Biochemist: The target is deoxycytidine deaminase, and the binder is a minibinder of 88 residues.
Target sequence: MILTGSEIRKQRALNTIQISPFCEKQVNPNSYNYRLGPTLKVFDEKASEFFIIEIPEEGYILEPHKMYLGHTMEVLGSDIYAMRLIGRSSLGRYGLFLQVSADLGHTTSCHQWTLELVATQPIRLYSNMIIGQISFWNNFGDISCFGKTFANFNTPTEGYR
Starting binder: KKIIKKIKKKAKKKIKKSLKKLNKNPKNSPSNRIIVVILLATKDGTNLYFQFDAKIEKKDDKYFIIGISVSIYKADDVILPKDDDDDW

Modelled complex:
Amino acid sequence: MILTGSEIRKQRALNTIQISPFCEKQVNPNSYNYRLGPTLKVFDEKASEFFIIEIPEEGYILEPHKMYLGHTMEVLGSDIYAMRLIGRSSLGRYGLFLQVSADLGHTTSCHQWTLELVATQPIRLYSNMIIGQISFWNNFGDISCFGKTFANFNTPTEGYR
Amino acid sequence: KKIIKKIKKKAKKKIKKSLKKLNKNPKNSPSNRIIVVILLATKDGTNLYFQFDAKIEKKDDKYFIIGISVSIYKADDVILPKDDDDDW
Repeated sequence: MILTGSEIRKQRALNTIQISPFCEKQVNPNSYNYRLGPTLKVFDEKASEFFIIEIPEEGYILEPHKMYLGHTMEVLGSDIYAMRLIGRSSLGRYGLFLQVSADLGHTTSCHQWTLELVATQPIRLYSNMIIGQISFWNNFGDISCFGKTFANFNTPTEGYR
Repeated sequence: KKIIKKIKKKAKKKIKKSLKKLNKNPKNSPSNRIIVVILLATKDGTNLYFQFDAKIEKKDDKYFIIGISVSIYKADDVILPKDDDDDW
């Protein structure tokens, strides 16, 4: 079952939902609007690899039908809720598609999320603009933890994560 | 023609300024590109965006420009999302 906006606020205050930075005005009836972080990865077809750009203050114009990787400004996560990341309907109507592979955020994940961005026409993006929304869902059944410590599997480093 | 030369000169100045700033603190740049966007208003009212992409490379703790490409868009063809849109 999907959480309402009021429940998202409540669970964030209880630290069972992580949204940082948090803005009350970004809460929707069944989601939280997240913002675009300051960098994009752009696919270089000649090198068959991505390179990173900083989005300038004037914004960055996406080339149509080209793959870009952005990221959320916010850290988003939960140890008890499943998550789904999708785009905004207003931007989707302009032909900006925000596809996270499978759109599923696994329970116990907590980080800035990678955003797959494709536009059908030139669109100017800005760092910190509202770019998509995340919803939170109750699980049924037992929850597995990501990122368990591997002490029993000989992680001999200084314990950094 | 003359206006395009002026825009290239303006873009090179901005790119060099950004490069100088980057070389003041070169340790951790997340990017090897400098992006500059310039709006040109034309006489006939057809506005153009020039998006310059300067590829940079680090050598001996200094960044150097190794190439510049440009993309040109009619301003009327570029979508400008509003930051106060509803969540739809």
How does the starting design sit?

Structural biologist: Its first strand runs along the target's Phe51 to Glu54, where Arg33 and Ile35 cover greasy residues and Ser31 hydrogen-bonds to the backbone of Ile52. Tyr49, Gln51 and Tyr73 gather around the target's Ile61. A late loop, Val78 to Pro81, lies over Ile123 and Arg124, and Lys14 in the helix pairs with Glu58. The structures are models, and whether each change helps or hurts binding is likewise a computed prediction that no experiment has checked. This design is the first baseline.

Biochemist: The first round puts lysine in place of Arg33, in strand 1, and tyrosine in place of Asp77, in a loop. Arg33 packs on the target's Phe51 and Ile53; Asp77 only grazes Pro122. What happens?

Structural biologist: The pair is predicted to impair binding, by a large margin, so the baseline stands. The model no longer settles on a way for the binder to sit, leaving no contacts to explain the drop. Lysine keeps the positive charge, so charge alone is not an obvious cause.

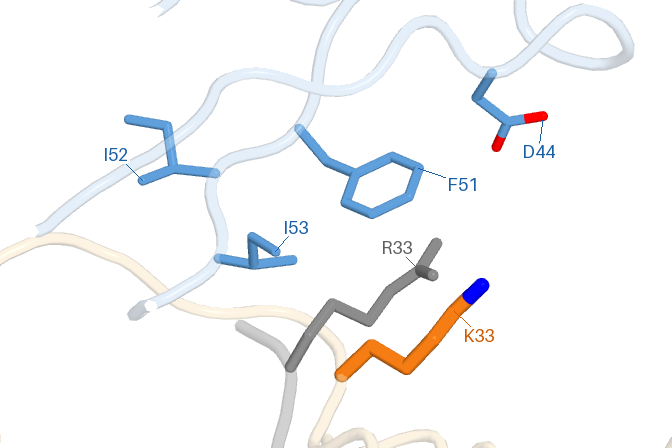
Lysine in place of the binder's Arg33 (old side chain gray, new one orange), laid onto the earlier design's pose near the target's Asp44, Phe51, Ile52 and Ile53 (blue). Throughout, dashed lines are the polar contacts of just the one model drawn; only those that persist from model to model count as bonds in the text.

Biochemist: Next, glutamate in place of Arg33, glycine in place of Asp86 and glutamate in place of Asp87. The last two sit in the tail loop, where Asp86 has no steady contact and Asp87 brushes the target's Asn33, Arg88 and Ser89.

Structural biologist: This round comes out behind in the prediction, and the baseline is unchanged. Glu33 still packs on Phe51 and Ile53, while Glu87 gains a salt bridge with the target's Arg93. One possible reason is that Glu33 brings negative charge to a stretch that already holds the target's Glu54.

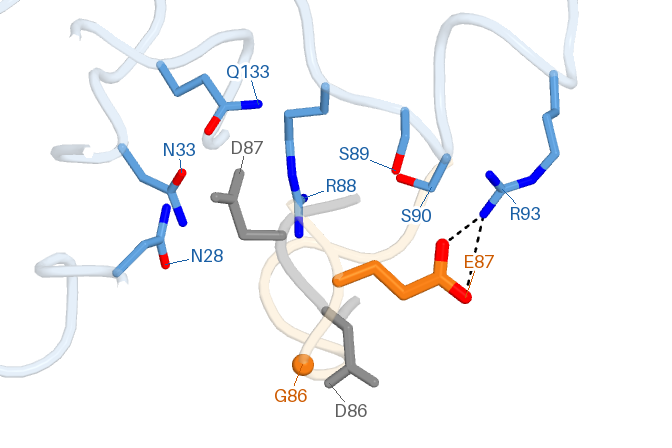
Glutamate in place of Asp87 and glycine in place of Asp86, with the target's Asn28, Asn33, Arg88, Ser89, Ser90, Arg93 and Gln133.

Biochemist: Now arginine in place of Tyr73, in strand 3, with methionine in place of Pro81 and phenylalanine in place of Asp85, both in loops. Tyr73 packs on the target's Ile61 and Pro122, Pro81 on Leu91, Ile123 and Met129, and Asp85 touches little.

Structural biologist: By the model, this version is much less likely to bind, and none of it is kept. Again no dependable placement emerges, so there are no new contacts to read. Swapping an aromatic for a charged residue beside Ile61 may contribute, but the three changes cannot be separated.

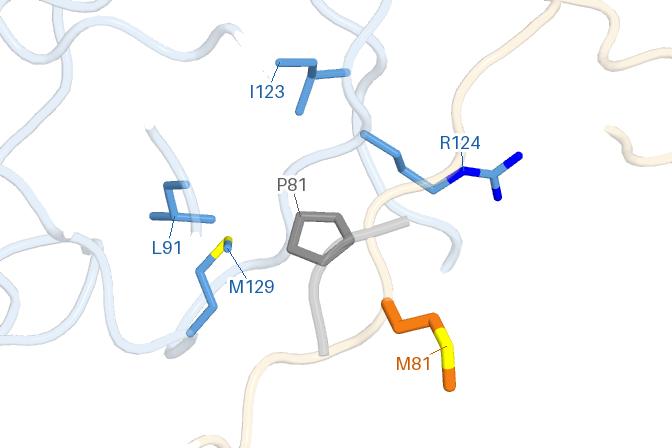
Methionine in place of Pro81, with the target's Leu91, Ile123, Arg124 and Met129.

Biochemist: What of arginine in place of Gln51, in strand 2, and valine in place of Leu80, in the late loop? Gln51 packs on Tyr60 and Ile61 and hydrogen-bonds to the backbone of Ile61. Leu80 packs on Arg124.

Structural biologist: Predicted affinity is far lower, and the baseline holds. Arg51 keeps the hydrogen bond and gains a salt bridge with the target's Glu63, but no longer packs on Ile61. Val80 still packs on Arg124, and Ser31 loses its bond to Ile52. These contacts do not account for so large a drop.

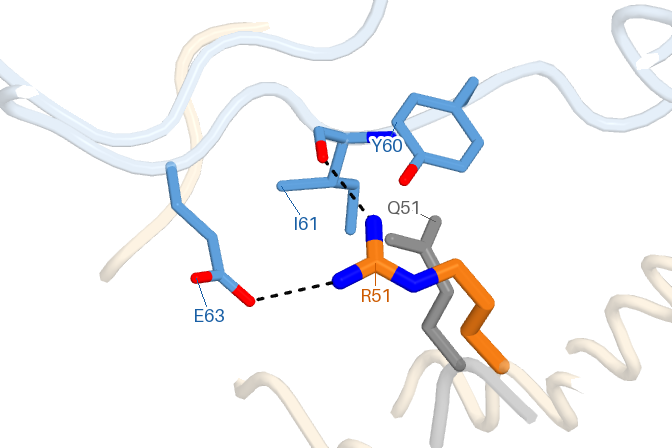
Arginine in place of Gln51, with the target's Tyr60, Ile61 and Glu63.

Biochemist: The following round has histidine in place of Tyr49, glutamine in place of Asp77 and threonine in place of Val78. Tyr49 packs on Ile61 and Arg124 and hydrogen-bonds to Arg124; Val78 packs on both of those plus Pro122 and Ile123.

Structural biologist: Together they are predicted to be badly damaging, and they are dropped. His49 keeps the hydrogen bond but not the packing on Arg124, and Thr78 leaves Ile61 and Pro122. Gln77 still only grazes the target. The whole binder shifts, and Ile79 loses touch with Tyr94 and Gln121. Smaller, more polar side chains probably cover this greasy surface less well.

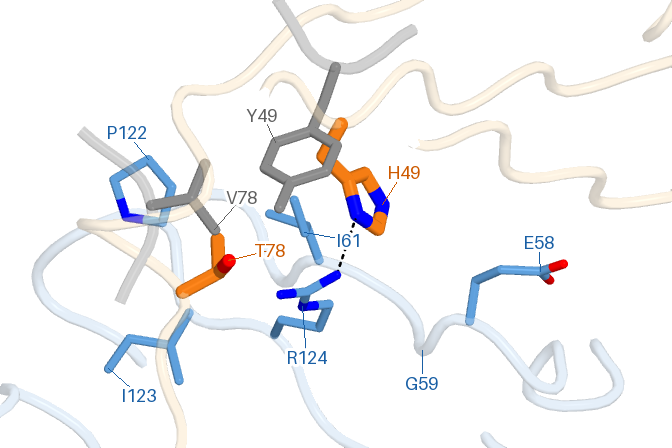
Threonine in place of Val78 and histidine in place of Tyr49, with the target's Glu58, Gly59, Ile61, Pro122, Ile123 and Arg124.

Biochemist: Leucine in place of Ile35 looks gentle, and it comes with tyrosine in place of Asp85. Ile35, in strand 1, packs on Ile53, Pro56 and Tyr60.

Structural biologist: Gentle or not, the pair falls far behind in the prediction, and the baseline remains. Leu35 keeps Ile53 and Tyr60 but gives up Pro56, and Tyr85 merely brushes Arg88. Ser31 also stops packing on Ile53. Leucine is as greasy as isoleucine, so simple chemistry does not explain the size of the loss.

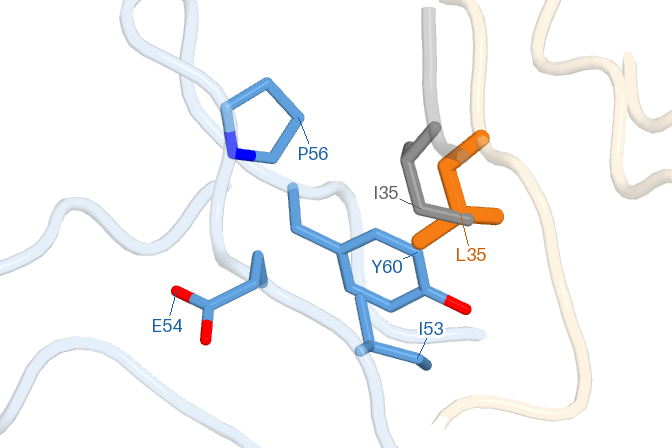
Leucine in place of Ile35, with the target's Ile53, Glu54, Pro56 and Tyr60.

Biochemist: Then three changes around Ile61: glutamate in place of Tyr49, phenylalanine in place of Gln51 and methionine in place of Tyr73. The old residues make the contacts we have already described.

Structural biologist: The model makes this one much less likely to bind, so nothing carries over. The binder shifts. Glu49 holds Ile61 but not Arg124, Phe51 packs only on Tyr60, and Met73 moves to Glu63. Phenylalanine has no polar group to replace glutamine's hydrogen bond to Ile61, which may be part of the cost.

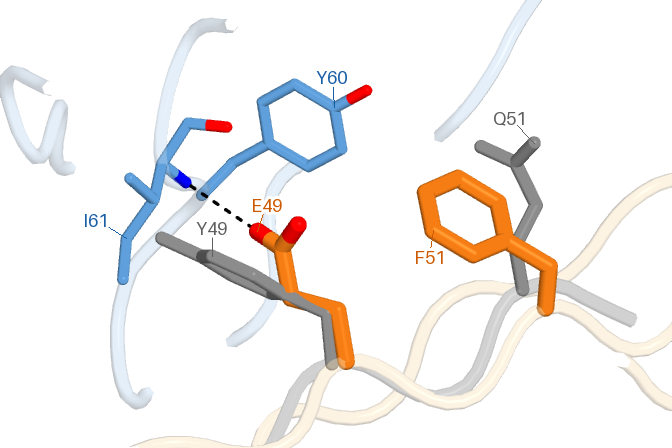
Glutamate in place of Tyr49 and phenylalanine in place of Gln51, the old binder laid onto the new pose, with the target's Tyr60 and Ile61.

Biochemist: How about tryptophan in place of Asp53, in strand 2, tryptophan in place of Asp77, and asparagine in place of Trp88 at the chain's end? Asp53 and Asp77 barely reach the target, while Trp88 hydrogen-bonds to Ser89 through its backbone.

Structural biologist: The trio is predicted to impair binding, and the baseline stays. Trp53 does gain packing and a hydrogen bond at Tyr60, but Trp77 still only grazes Pro122 and Asn88 has no steady contact. Losing the polar link to Ser89 may outweigh the gain.

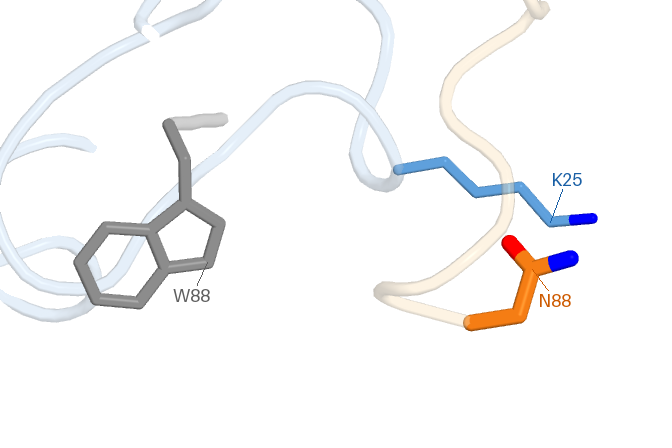
Asparagine in place of Trp88, the old binder laid onto the new pose, with the target's Lys25.

Biochemist: This round returns to Arg33 with glycine, and adds methionine in place of Val78 and glutamate in place of Asp87.

Structural biologist: It comes out behind, and the baseline does not move. Gly33 pairs with Ile52 through its backbone but no longer covers Phe51 or Ile53. Met78 keeps Ile61 and Pro122 and loses Ile123 and Arg124, while Glu87 only grazes its neighbors. Glycine has no side chain to shield greasy residues, a likely part of the loss.

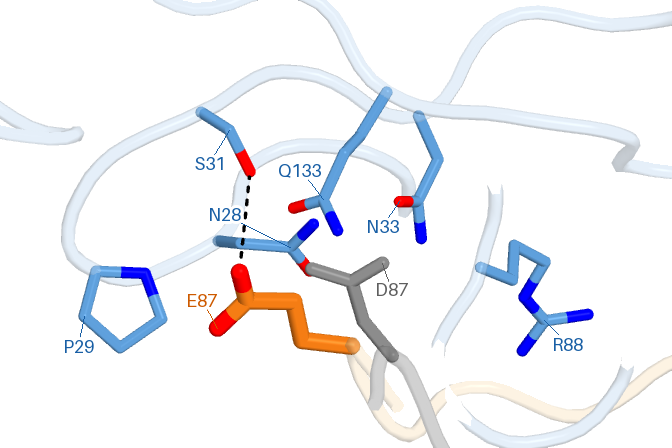
Glutamate in place of Asp87, with the target's Asn28, Pro29, Ser31, Asn33, Arg88 and Gln133.

Biochemist: Next come arginine in place of Lys13, on the helix and away from the target, and aspartate in place of Ser31, in the loop before strand 1. Ser31 hydrogen-bonds to the backbone of Ile52 and packs on Ile53.

Structural biologist: Predicted affinity is lower, so both are set aside. Arg13 still touches nothing steadily. Asp31 loses both of serine's contacts and sits against the target's Glu54, where like charges probably repel.

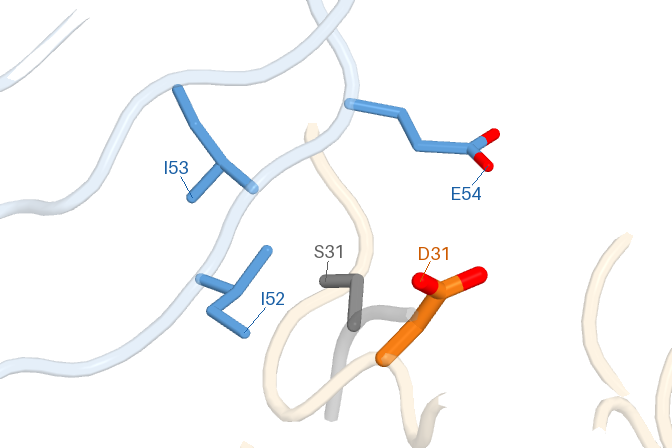
Aspartate in place of Ser31, with the target's Ile52, Ile53 and Glu54.

Biochemist: And tyrosine in place of Asn32, in strand 1, with glutamine in place of Asp87? Both old residues touch the target only lightly.

Structural biologist: This pair is predicted to improve binding, and both changes enter the baseline. Tyr32 packs on Ile52, and Gln87 hydrogen-bonds to the target's Asn33 through its backbone. Nearby, Lys27 forms a salt bridge with Glu54, and Ser31 trades Ile52 for a hydrogen bond to Glu49. A large aromatic covering Ile52 is a plausible benefit, though the two changes are not separated.

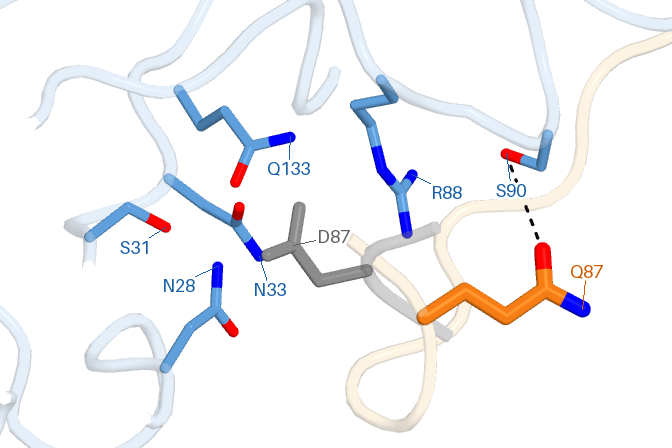
Glutamine in place of Asp87, with the target's Asn28, Ser31, Asn33, Arg88, Ser90 and Gln133.

Biochemist: From that new baseline, lysine replaces Ser31, leucine replaces Pro81 and aspartate returns in place of Gln87. Ser31 now hydrogen-bonds to Glu49, and Pro81 packs on Leu91, Ile123 and Met129.

Structural biologist: The set is predicted to be tolerated, with binding about the same, so the baseline is kept as it was. Lys31 makes a salt bridge with Glu49, Leu81 keeps all of proline's contacts, and Asp87 pairs with Arg88. The contacts do not show why these additions bring no net gain.

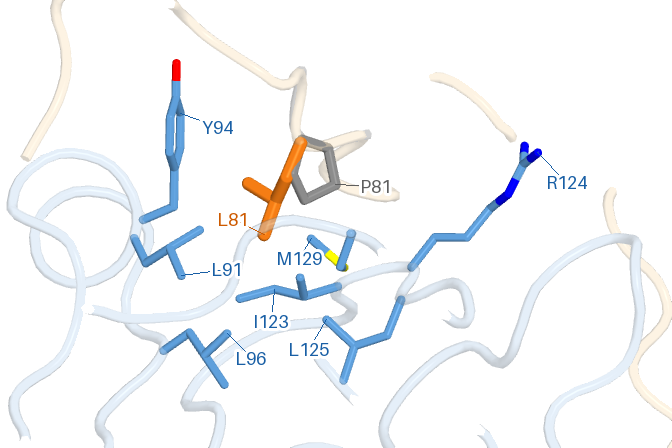
Leucine in place of Pro81, with the target's Leu91, Tyr94, Leu96, Ile123, Arg124, Leu125 and Met129.

Biochemist: Now tyrosine in place of Leu22, a helix residue with no steady contact, aspartate in place of Leu80, which packs on Arg124, and leucine in place of Gln87.

Structural biologist: The trio comes out ahead in the prediction, and all three join the baseline. Tyr22 hydrogen-bonds to Glu54, Asp80 forms a salt bridge with Arg124 and a hydrogen bond to Tyr126, and Leu87 packs on Ser90, Leu91 and Tyr94. Pro81 lets go of Leu91 and Ile123. Opposite charges meeting at Arg124 probably help, but no single change can claim the gain.

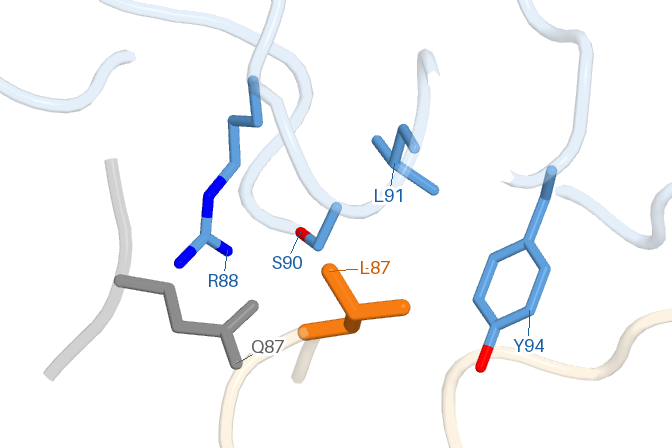
Leucine in place of Gln87, the old binder laid onto the new pose, with the target's Arg88, Ser90, Leu91 and Tyr94.

Biochemist: The next three are aspartate in place of Ile35, serine in place of Lys55, in strand 2, and threonine in place of Ile79. Lys55 now pairs with the target's Asp44 and packs on Phe51. Ile79 packs on Tyr94, Gln121 and Ile123, with backbone pairing to Pro122 and Arg124.

Structural biologist: They are predicted to be damaging, and the baseline stands. Asp35 loses Ile53, Ser55 loses the salt bridge, and Thr79 loses Gln121 though its backbone pairing survives. Replacing greasy or charge-matched side chains with ones that suit their neighbors less is the likely cause.

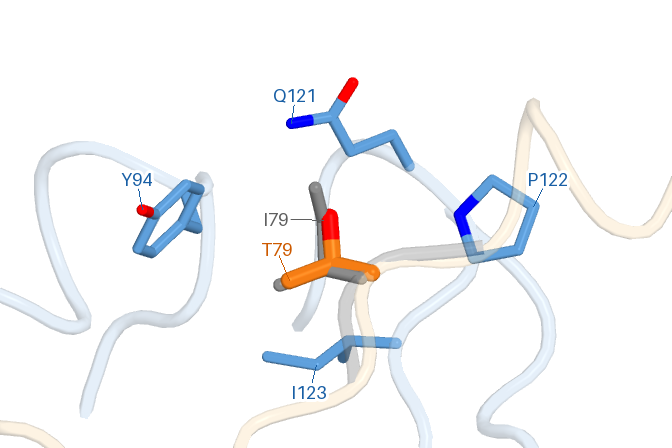
Threonine in place of Ile79, with the target's Tyr94, Gln121, Pro122 and Ile123.

Biochemist: What do proline in place of Ile38, glutamate in place of Leu40 and glutamate in place of Asp84 do? The first two, in strand 1, have no steady contact, and Asp84, in the late loop, just grazes Tyr94.

Structural biologist: Predicted affinity is higher, and all three are carried forward. Pro38 packs on Pro56 and Glu58, and Glu84 packs on and hydrogen-bonds to Tyr94. Glu40 still touches nothing steadily. Tyr32 now reaches Glu49 and Phe51, while Lys27 releases Glu54. Glutamate's extra length may let it reach Tyr94, though the shares remain unknown.

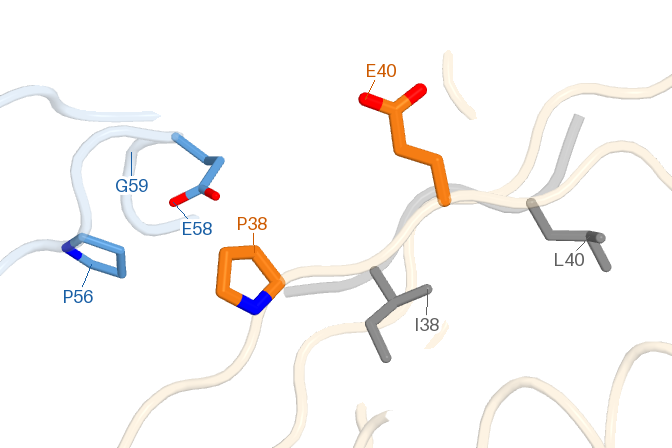
Proline in place of Ile38 and glutamate in place of Leu40, the old binder laid onto the new pose, with the target's Pro56, Glu58 and Gly59.

Biochemist: Then threonine in place of Ile7, a helix residue clear of the target, and phenylalanine in place of Tyr32, which packs on Glu49 and Phe51 and pairs with Ile52 through its backbone.

Structural biologist: The model rates this version less likely to bind, and the baseline is retained. Thr7 makes no steady contact, and Phe32 only grazes Ile52. Phenylalanine stays aromatic but lacks tyrosine's hydroxyl, which may matter beside Glu49, though Thr7 could share the blame.

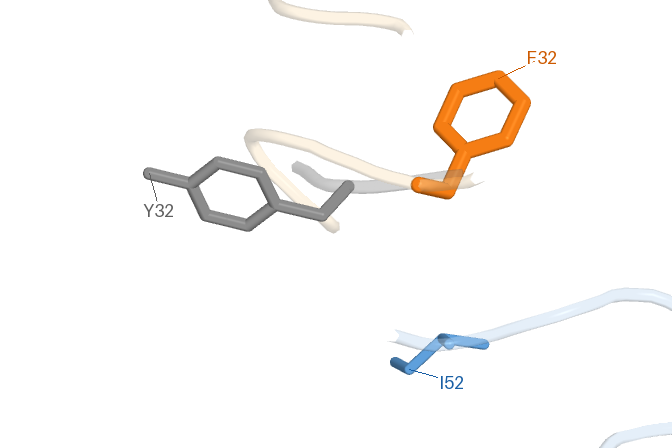
Phenylalanine in place of Tyr32, the old binder laid onto the new pose, with the target's Ile52.

Biochemist: So which design stands at the end?

Structural biologist: The baseline that carries Tyr22, Tyr32, Pro38, Glu40, Asp80, Glu84 and Leu87. It is predicted to bind far better than the starting design.
Final binder: KKIIKKIKKKAKKKIKKSLKKYNKNPKNSPSYRIIVVPLEATKDGTNLYFQFDAKIEKKDDKYFIIGISVSIYKADDVIDPKDEDDLW

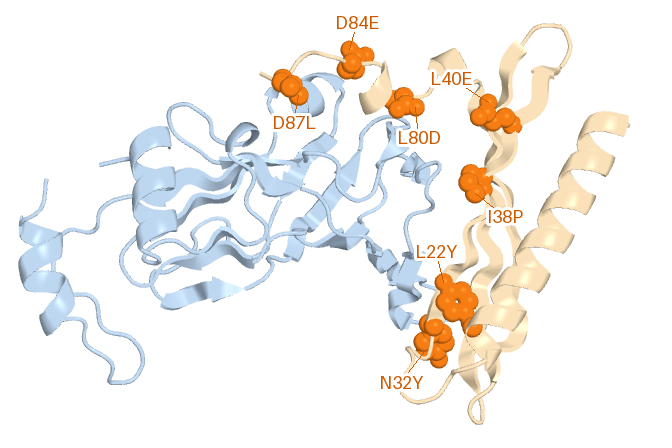
The whole final complex, target pale blue and binder pale orange, with the side chains that differ from the start as orange spheres.

Biochemist: What does this target want from a binder?

Structural biologist: The predictions favor three things. Along the target's Glu49 to Glu54, they favor a strand with tyrosine at 32, arginine at 33 and isoleucine at 35. Every round that replaced Arg33 or Ile35 fell behind, always with other changes alongside, and in the final model Arg33 pairs with Glu54. Avoid aspartate at 31; serine serves, and lysine was tolerated in a mixed round.

Around Ile61, keep Tyr49, Gln51 and Tyr73, which combine greasy cover with hydrogen bonding. Their charged or otherwise altered replacements all came in rounds that lost heavily. Lys55 suits Asp44.

Over Ile123 and Arg124, keep greasy residues at 78 and 79, and place acids at 80 and 84 to meet Arg124 and Tyr94. Position 87 is more forgiving: glutamine and leucine both arrived in rounds that gained, while glutamate appeared only in rounds that lost. Since nearly every change had company, these are leanings to test one at a time, not settled rules.